Engineer: The surface this nanobody covers is mostly helical, with charged side chains around a few hydrophobic ones and some loop residues alongside. It belongs to the cobalamin biosynthesis protein CbiX from Nitrospirales.

The target sequence is: MKALVMIAHGSRREEANAEFIALVGQVKTAVGSKCDFVEHCFLEIASPSLAEAIEHMIENGATYISIFPYFLNSGNHVLRDLPEIADRLTRQYPDCTITLLPYFGTFKGIAELISRHIPGNT

The starting nanobody, numbered sequentially and not by an antibody scheme, is: EVQLQASGGGLVQPGGSLRLSCAASGITSSIDFMSWYRQAPGKQREVVATISERGRTTYQDSVEGRFTISRDMAKNTVYLQMNSLKPEDTAVYFCNAFVISGRAKDYWGQGTQVTVSS

Computed backbone of the complex, before any changes:
Amino acid sequence: MKALVMIAHGSRREEANAEFIALVGQVKTAVGSKCDFVEHCFLEIASPSLAEAIEHMIENGATYISIFPYFLNSGNHVLRDLPEIADRLTRQYPDCTITLLPYFGTFKGIAELISRHIPGNT
Amino acid sequence: EVQLQASGGGLVQPGGSLRLSCAASGITSSIDFMSWYRQAPGKQREVVATISERGRTTYQDSVEGRFTISRDMAKNTVYLQMNSLKPEDTAVYFCNAFVISGRAKDYWGQGTQVTVSS
């Protein structure tokens, strides 16, 4: 079974975490049958952690998990921390295929999405 | 300050038992995995057993059925019960805590020697 976990940094401001969780819920609806599970997690501060989320999805039968980094740019989390975590989780769960997707800032179509929200000629 | 204090090593005859313990202090985040590793002379450090925050355990094939990892969440302590010890289990045993929160990081204890001598 296929799973998607979306990861954000985590915030002490609970409204920011709730905004992300709501987005994950919308993504779950949008992906439909492409994924059997769609979960959120946080790198720090808020629960669940990435390890908790992945273990939960594996316990529920996930054999393919994509990790989507909800980050706009390639800081140390994107370049170093997430690849190290993904590698560690792959060694921990060798019967599950764990794939780290490109971060949100590089997704195809993001420029078009921004363009659509620019006010037109008045 | 982060410290992992391992104890319980020693000299034992083949077929004997030892129990290792490791207490973690100074870690303010949740510990995602606690593990025991071992390193024999001239060999690479290898994972022996791991326990997750949720209590799921995994074992190296050569120790499965003989070793049991457990943890005390209240004391941040991990244990390794080693039964039916063999000379090939002779190594320095290291405890490890892996923390994802913040910067992903492994914390290592000082090793404890286990010697199984025939």

How do they meet?

Analyst: Every structure and verdict on binding here is predicted, not measured. The binder's Phe33, in CDR1, rests against the target's Ala51, Arg88, Leu89, Gln92 and Tyr93. CDR2 faces the target's acidic Glu52, Glu55 and Glu59, while CDR3 covers its Ile85 and Arg88.

Engineer: What happens with Thr50 to Pro and Arg54 to Gln, both in CDR2?

Analyst: The variant ranks worse than the start, which remains the baseline, our best design so far. Thr50 touches target Gln92, and Arg54 forms salt bridges with target Glu55 and Glu59. The variant cannot be placed reliably, but lost charge or proline's backbone constraint could be responsible.

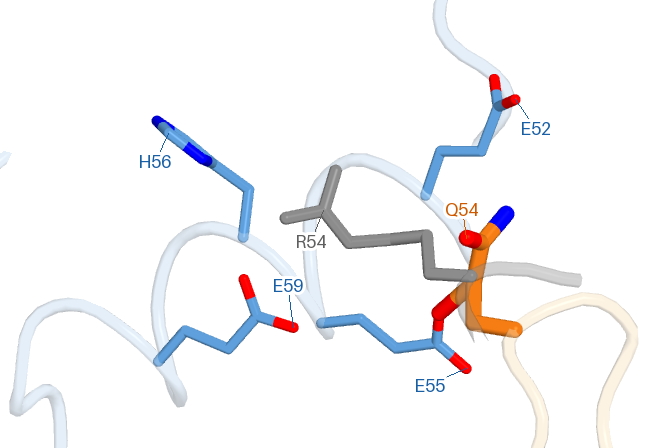
Arg54 to Gln is shown with the old side chain gray, the new one orange, and target residues including Glu55 and Glu59 blue. In every panel, a dashed line is a polar contact in that particular model; the description keeps to bonds found in a majority of the models.

Engineer: And Arg54 to Lys alone?

Analyst: It underperforms in silico, and its contacts are uncertain. Lysine keeps the positive charge, so the target's glutamates may also need arginine's reach and broad hydrogen-bonding head.

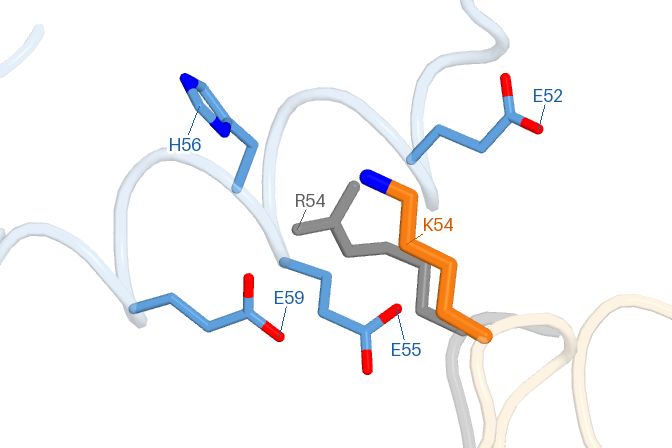
Arg54 to Lys appears beside target Glu52, Glu55, His56 and Glu59.

Engineer: What about Arg54 to Tyr?

Analyst: The calculation disfavors it. No dependable pose emerges, but a neutral ring cannot replace salt bridges. All the substitutions here are consistent with this acidic patch preferring arginine.

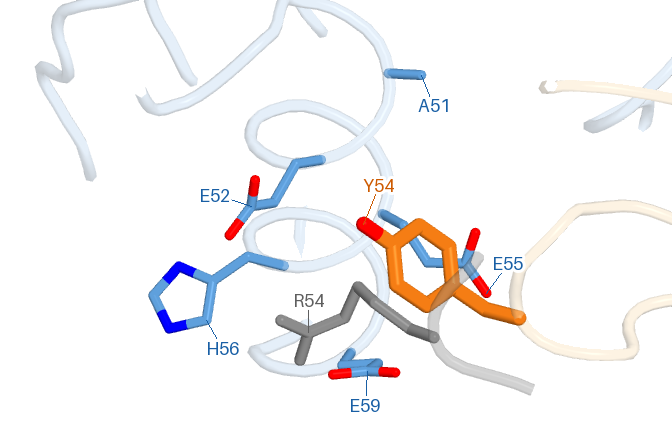
Arg54 to Tyr is drawn near target Glu52, Glu55 and Glu59.

Engineer: How does Phe33 to Tyr fare in CDR1?

Analyst: It is inferior by the score. Phenylalanine sits against target Leu89 and Tyr93, where an added hydroxyl might be crowded or lack a partner. The variant's placement is too uncertain to tell.

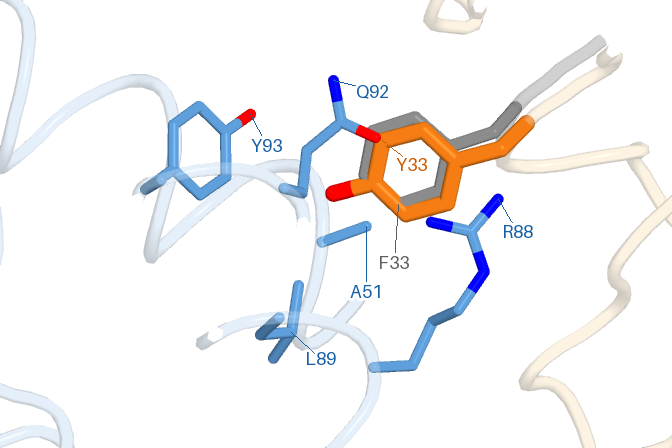
Phe33 to Tyr is shown among target Ala51, Arg88, Leu89, Gln92 and Tyr93.

Engineer: And Phe33 to Leu with Ser35 to Gly, in the same loop?

Analyst: The modelled interface deteriorates, with no clear binding geometry. Leucine lacks the ring's broad packing face. Ser35 only grazes target Arg88, but glycine could loosen the binder's backbone, so either mutation may contribute.

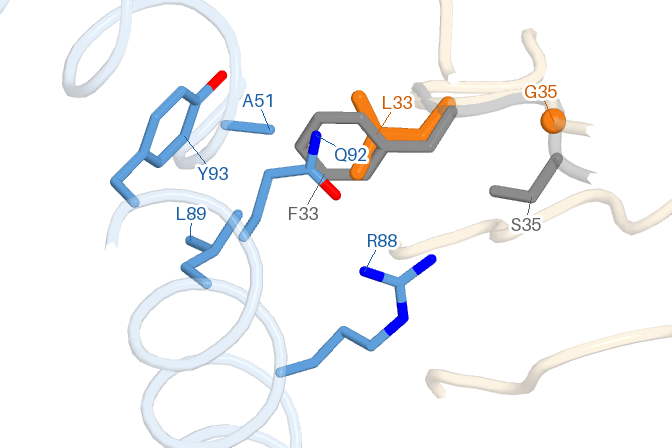
Phe33 to Leu and Ser35 to Gly appear with target Arg88, Leu89 and Tyr93.

Engineer: What does Phe98 to Leu do in CDR3?

Analyst: It ranks better and becomes the baseline. Leucine lies against target Arg88 as phenylalanine did, but other contacts shift. Binder Ile100 gains target Leu89, binder Arg103 meets target Asp81, and binder Gly102 makes a backbone-to-backbone hydrogen bond with target Leu43. Meanwhile, binder Phe33 loses target Ala51 and Arg88, and binder Thr50 loses its packing against target Gln92. The smaller side chain plausibly lets CDR3 settle more closely.

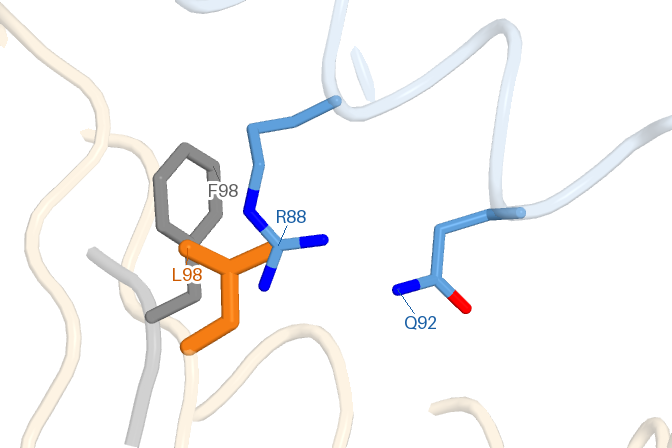
Phe98 to Leu is shown beside target Arg88 and Gln92.

Engineer: What about Ile100 to Trp with Gly102 to Ala, also in CDR3?

Analyst: That ranks far worse, and the new contacts cannot be trusted. Tryptophan may be too bulky for isoleucine's place against target Ile85 and Leu89. Alanine could also restrict the backbone shape that lets glycine bond to target Leu43.

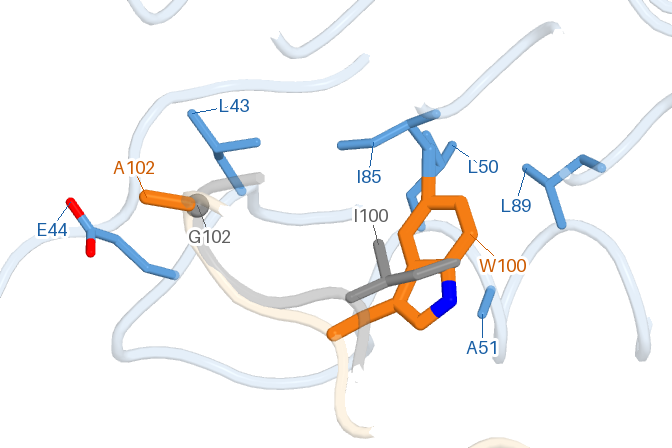
Ile100 to Trp and Gly102 to Ala appear with target Leu43, Ile85 and Leu89.

Engineer: And Phe33 to Asp with Ile100 to Val?

Analyst: The calculation strongly disfavors the pair and finds no convincing pose. Both original residues touch target Leu89. Aspartate would bring charge to that hydrophobic spot and valine would cover less of it, though their effects cannot be separated.

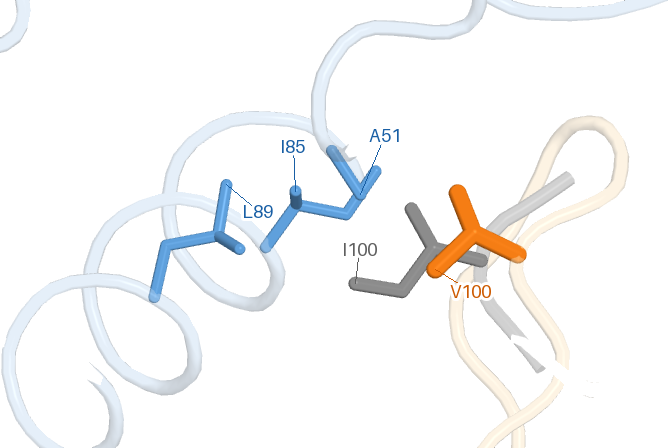
Ile100 to Val is laid onto the earlier design's pose, near target Ala51, Ile85 and Leu89.

Engineer: How about Ser52 to Thr in CDR2 with Asp106 to Asn in CDR3?

Analyst: It is far inferior by the score, with an unresolved geometry. In the baseline, Ser52 hydrogen-bonds to target Glu55, and Asp106 forms a salt bridge with target Arg88. Asparagine removes that charge pairing, while threonine's methyl group might disturb the hydrogen bond.

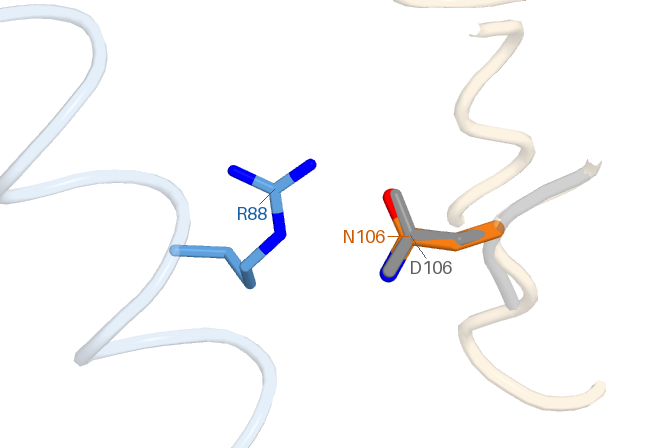
Asp106 to Asn is overlaid on the earlier design's pose beside target Arg88.

Engineer: And Ser52 to Thr with Asp106 to Gly?

Analyst: This also underperforms badly in silico and has no reliable placement. Both variants carry the threonine and both lose the aspartate, so the cause could be crowding near target Glu55, the missing salt bridge, or both.

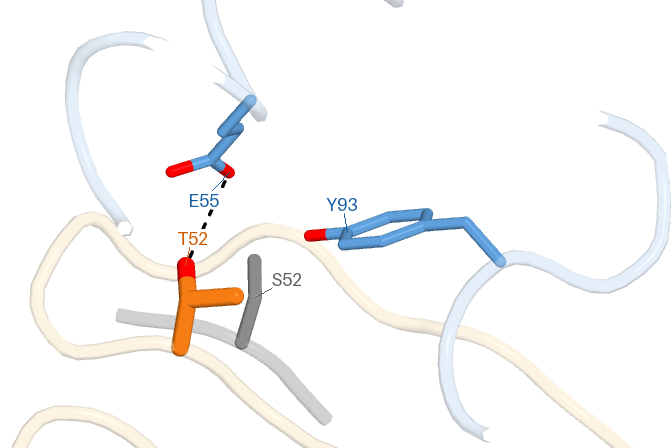
Ser52 to Thr is shown with target Glu55 and Tyr93.

Engineer: What comes of Ile100 to Leu with Arg103 to Ser, in CDR3?

Analyst: The modelled interface improves greatly, and both mutations enter the baseline. Leu100 keeps target Ile85 and Leu89 and adds Arg88. Ser103 still touches target Asp81, giving up arginine's salt bridge with target Glu84 but also its closeness to the like-charged target Arg80. Binder Ala104 now rests on that Glu84. Better hydrophobic fit and reduced repulsion are both plausible, and neither is isolated.

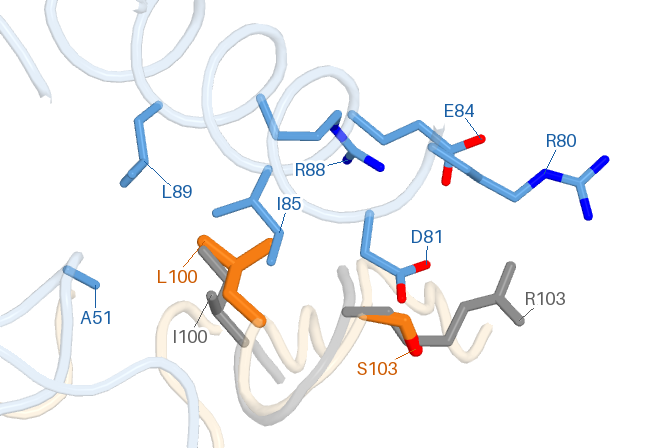
Ile100 to Leu and Arg103 to Ser appear with target Arg80, Asp81, Glu84, Ile85, Arg88 and Leu89.

Engineer: What about Asp32 to Tyr in CDR1 with Ser103 to Ala?

Analyst: It ranks much worse, and where it sits is unclear. Asp32 lies against target Ala51, where a large ring may not fit. Alanine also removes a hydroxyl beside target Asp81, which could matter on so polar a surface.

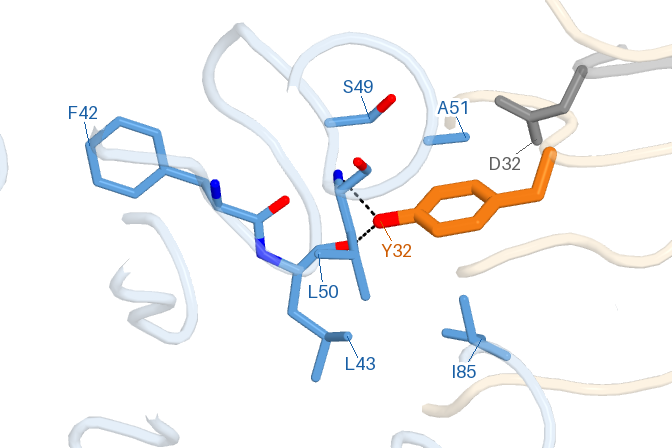
Asp32 to Tyr is drawn near target Leu43, Ser49 and Ala51.

Engineer: And Ser101 to Arg in CDR3?

Analyst: It is about level by the score, so the baseline stays. Serine only brushes target Leu43 and Glu44. Arginine lies along target Glu44 and Ser49 and hydrogen-bonds to the backbone of target Ala46. The contacts do not explain why this brings no gain.

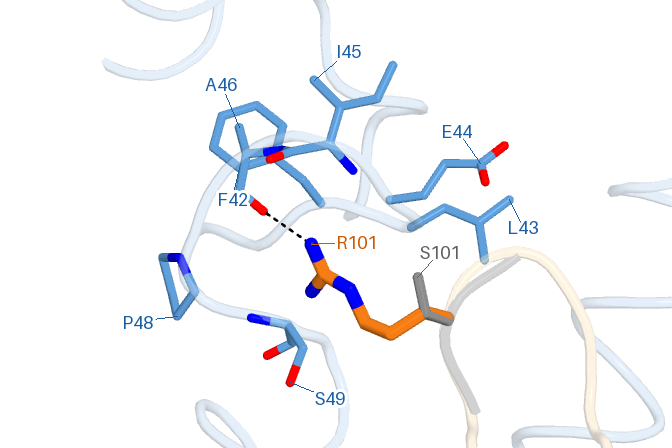
Ser101 to Arg is shown with target Leu43, Glu44, Ala46 and Ser49.

Engineer: How does Met34 to Thr in CDR1 fare with Thr58 to Arg in CDR2?

Analyst: The variant outperforms the baseline in silico, and both mutations carry forward. Thr58 has no stable contact in the outgoing baseline, whereas Arg58 lies against target Gln92 and hydrogen-bonds to its side chain and backbone. Binder Leu100 loses target Arg88. Arginine's reach is an appealing explanation, but position 34, with no persistent target contact before or after, could act through the binder's fold.

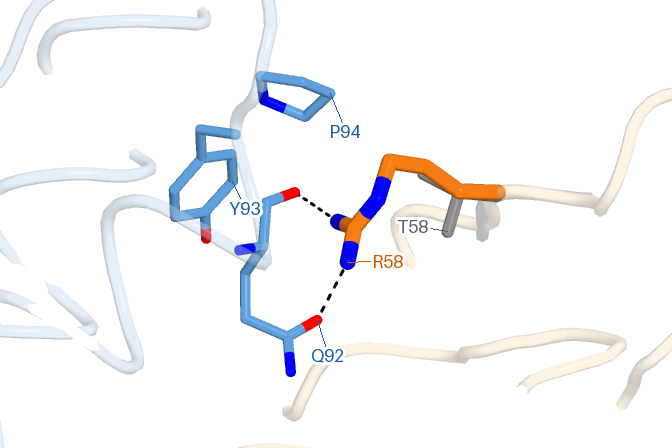
Thr58 to Arg appears beside target Gln92, Tyr93 and Pro94.

Engineer: What about Arg58 to His with Ala104 to Tyr in CDR3?

Analyst: The modelled interface deteriorates sharply, leaving no credible pose. Histidine may be too short to keep the bonds to target Gln92, and tyrosine may crowd alanine's spot against target Glu84.

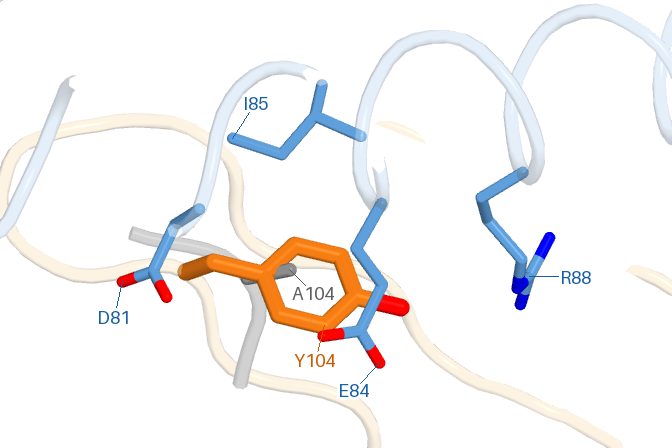
Ala104 to Tyr is shown among target Asp81, Glu84, Ile85 and Arg88.

Engineer: And Arg58 to Lys with Ser101 to Arg?

Analyst: It ranks about the same, and neither mutation is kept. Lys58 retains only the hydrogen bond to target Gln92's backbone. Arg101 touches target Ser49 and forms a salt bridge with target Glu52, while binder Leu100 regains target Arg88. Lysine may be adequate, or gains may offset losses.

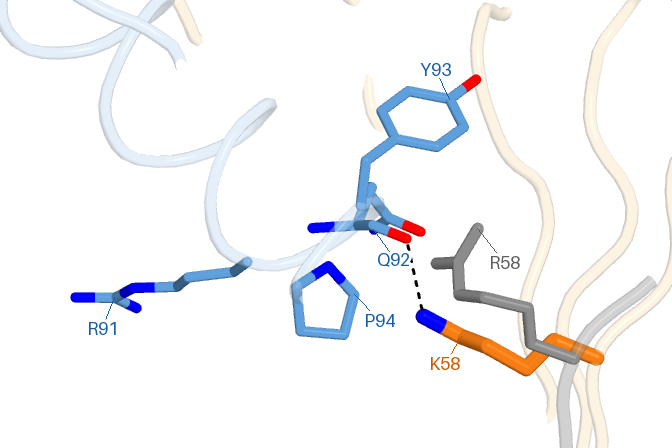
Arg58 to Lys is drawn with target Arg91, Gln92, Tyr93 and Pro94.

Engineer: What happens with Leu98 to Ile and Leu100 to Ile?

Analyst: The pair is heavily disfavored by the calculation. Where Leu98 rests against target Arg88, Ile98 only skims it and target Gln92. Ile100 keeps target Ile85 and Leu89, and binder Ala104 shifts from target Glu84 to Arg88. Isoleucine matches leucine in size but branches nearer the backbone, so shape probably matters at one or both positions.

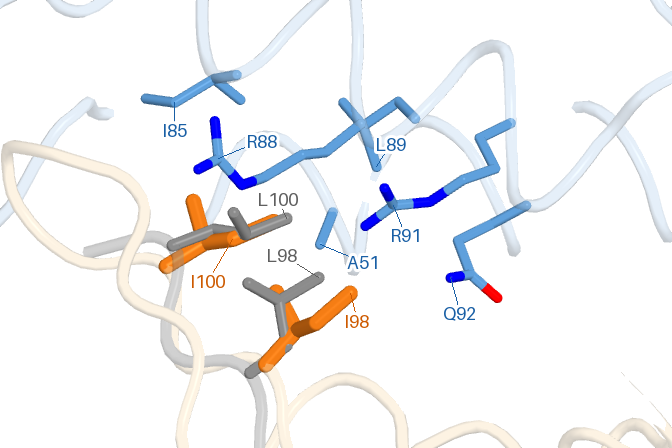
Leu98 to Ile and Leu100 to Ile appear with target Ile85, Arg88, Leu89 and Gln92.

Engineer: And Thr50 to Ser with Ser103 to Glu?

Analyst: That is inferior by the score. Either residue at position 50 only grazes target Gln92. Glu103 gains a salt bridge with target Arg80 but sits against the like-charged target Asp81, and binder Arg54 loses its packing against target Glu55. Repulsion may outweigh the new bridge, though the serine could contribute.

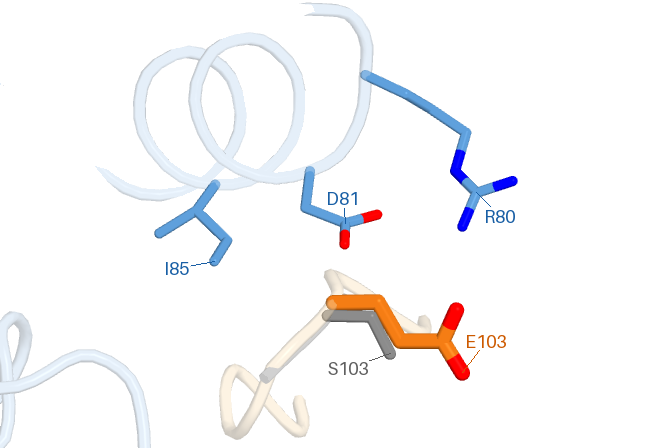
Ser103 to Glu is shown beside target Arg80, Asp81 and Ile85.

Engineer: Which design is best overall?

Analyst: The baseline carrying Met34 to Thr, Thr58 to Arg, Phe98 to Leu, Ile100 to Leu and Arg103 to Ser. It ranks far better than the start, and its interface is predicted with confidence.

Its sequence is: EVQLQASGGGLVQPGGSLRLSCAASGITSSIDFTSWYRQAPGKQREVVATISERGRTRYQDSVEGRFTISRDMAKNTVYLQMNSLKPEDTAVYFCNALVLSGSAKDYWGQGTQVTVSS

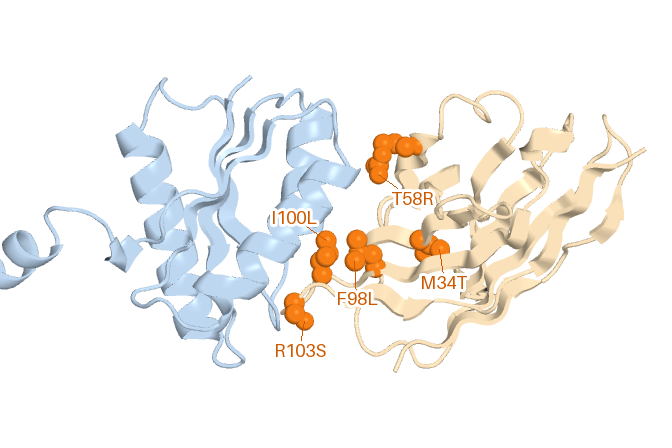
The final complex shows the target in pale blue, the binder in pale orange, and side chains that differ from the start as orange spheres.

Engineer: What does this target want from a binder?

Analyst: The predictions favor a closely fitted hydrophobic center: binder Phe33 against target Leu89 and Tyr93, binder Leu100 against target Ile85 and Leu89, and binder Leu98 against target Arg88. Of the kept mutations, only Phe98 to Leu shows its benefit alone.

Around that center, they favor binder Arg54 at target Glu55 and Glu59, and a long hydrogen-bond donor at binder position 58 reaching target Gln92. The best design also keeps binder Ser52 bonded to target Glu55 and binder Asp106 paired with target Arg88, though their separate importance is unresolved. Binder positions 102 to 104 appear to suit small, uncharged residues, while 101 tolerates arginine without gain.

The predictions argue against replacing binder Phe33 or Arg54. More tentatively, since the evidence comes from paired mutations, they discourage bulky rings at binder positions 32, 100 and 104, isoleucine at both 98 and 100, and charge at 103, where either sign finds a like charge in target Arg80 or Asp81.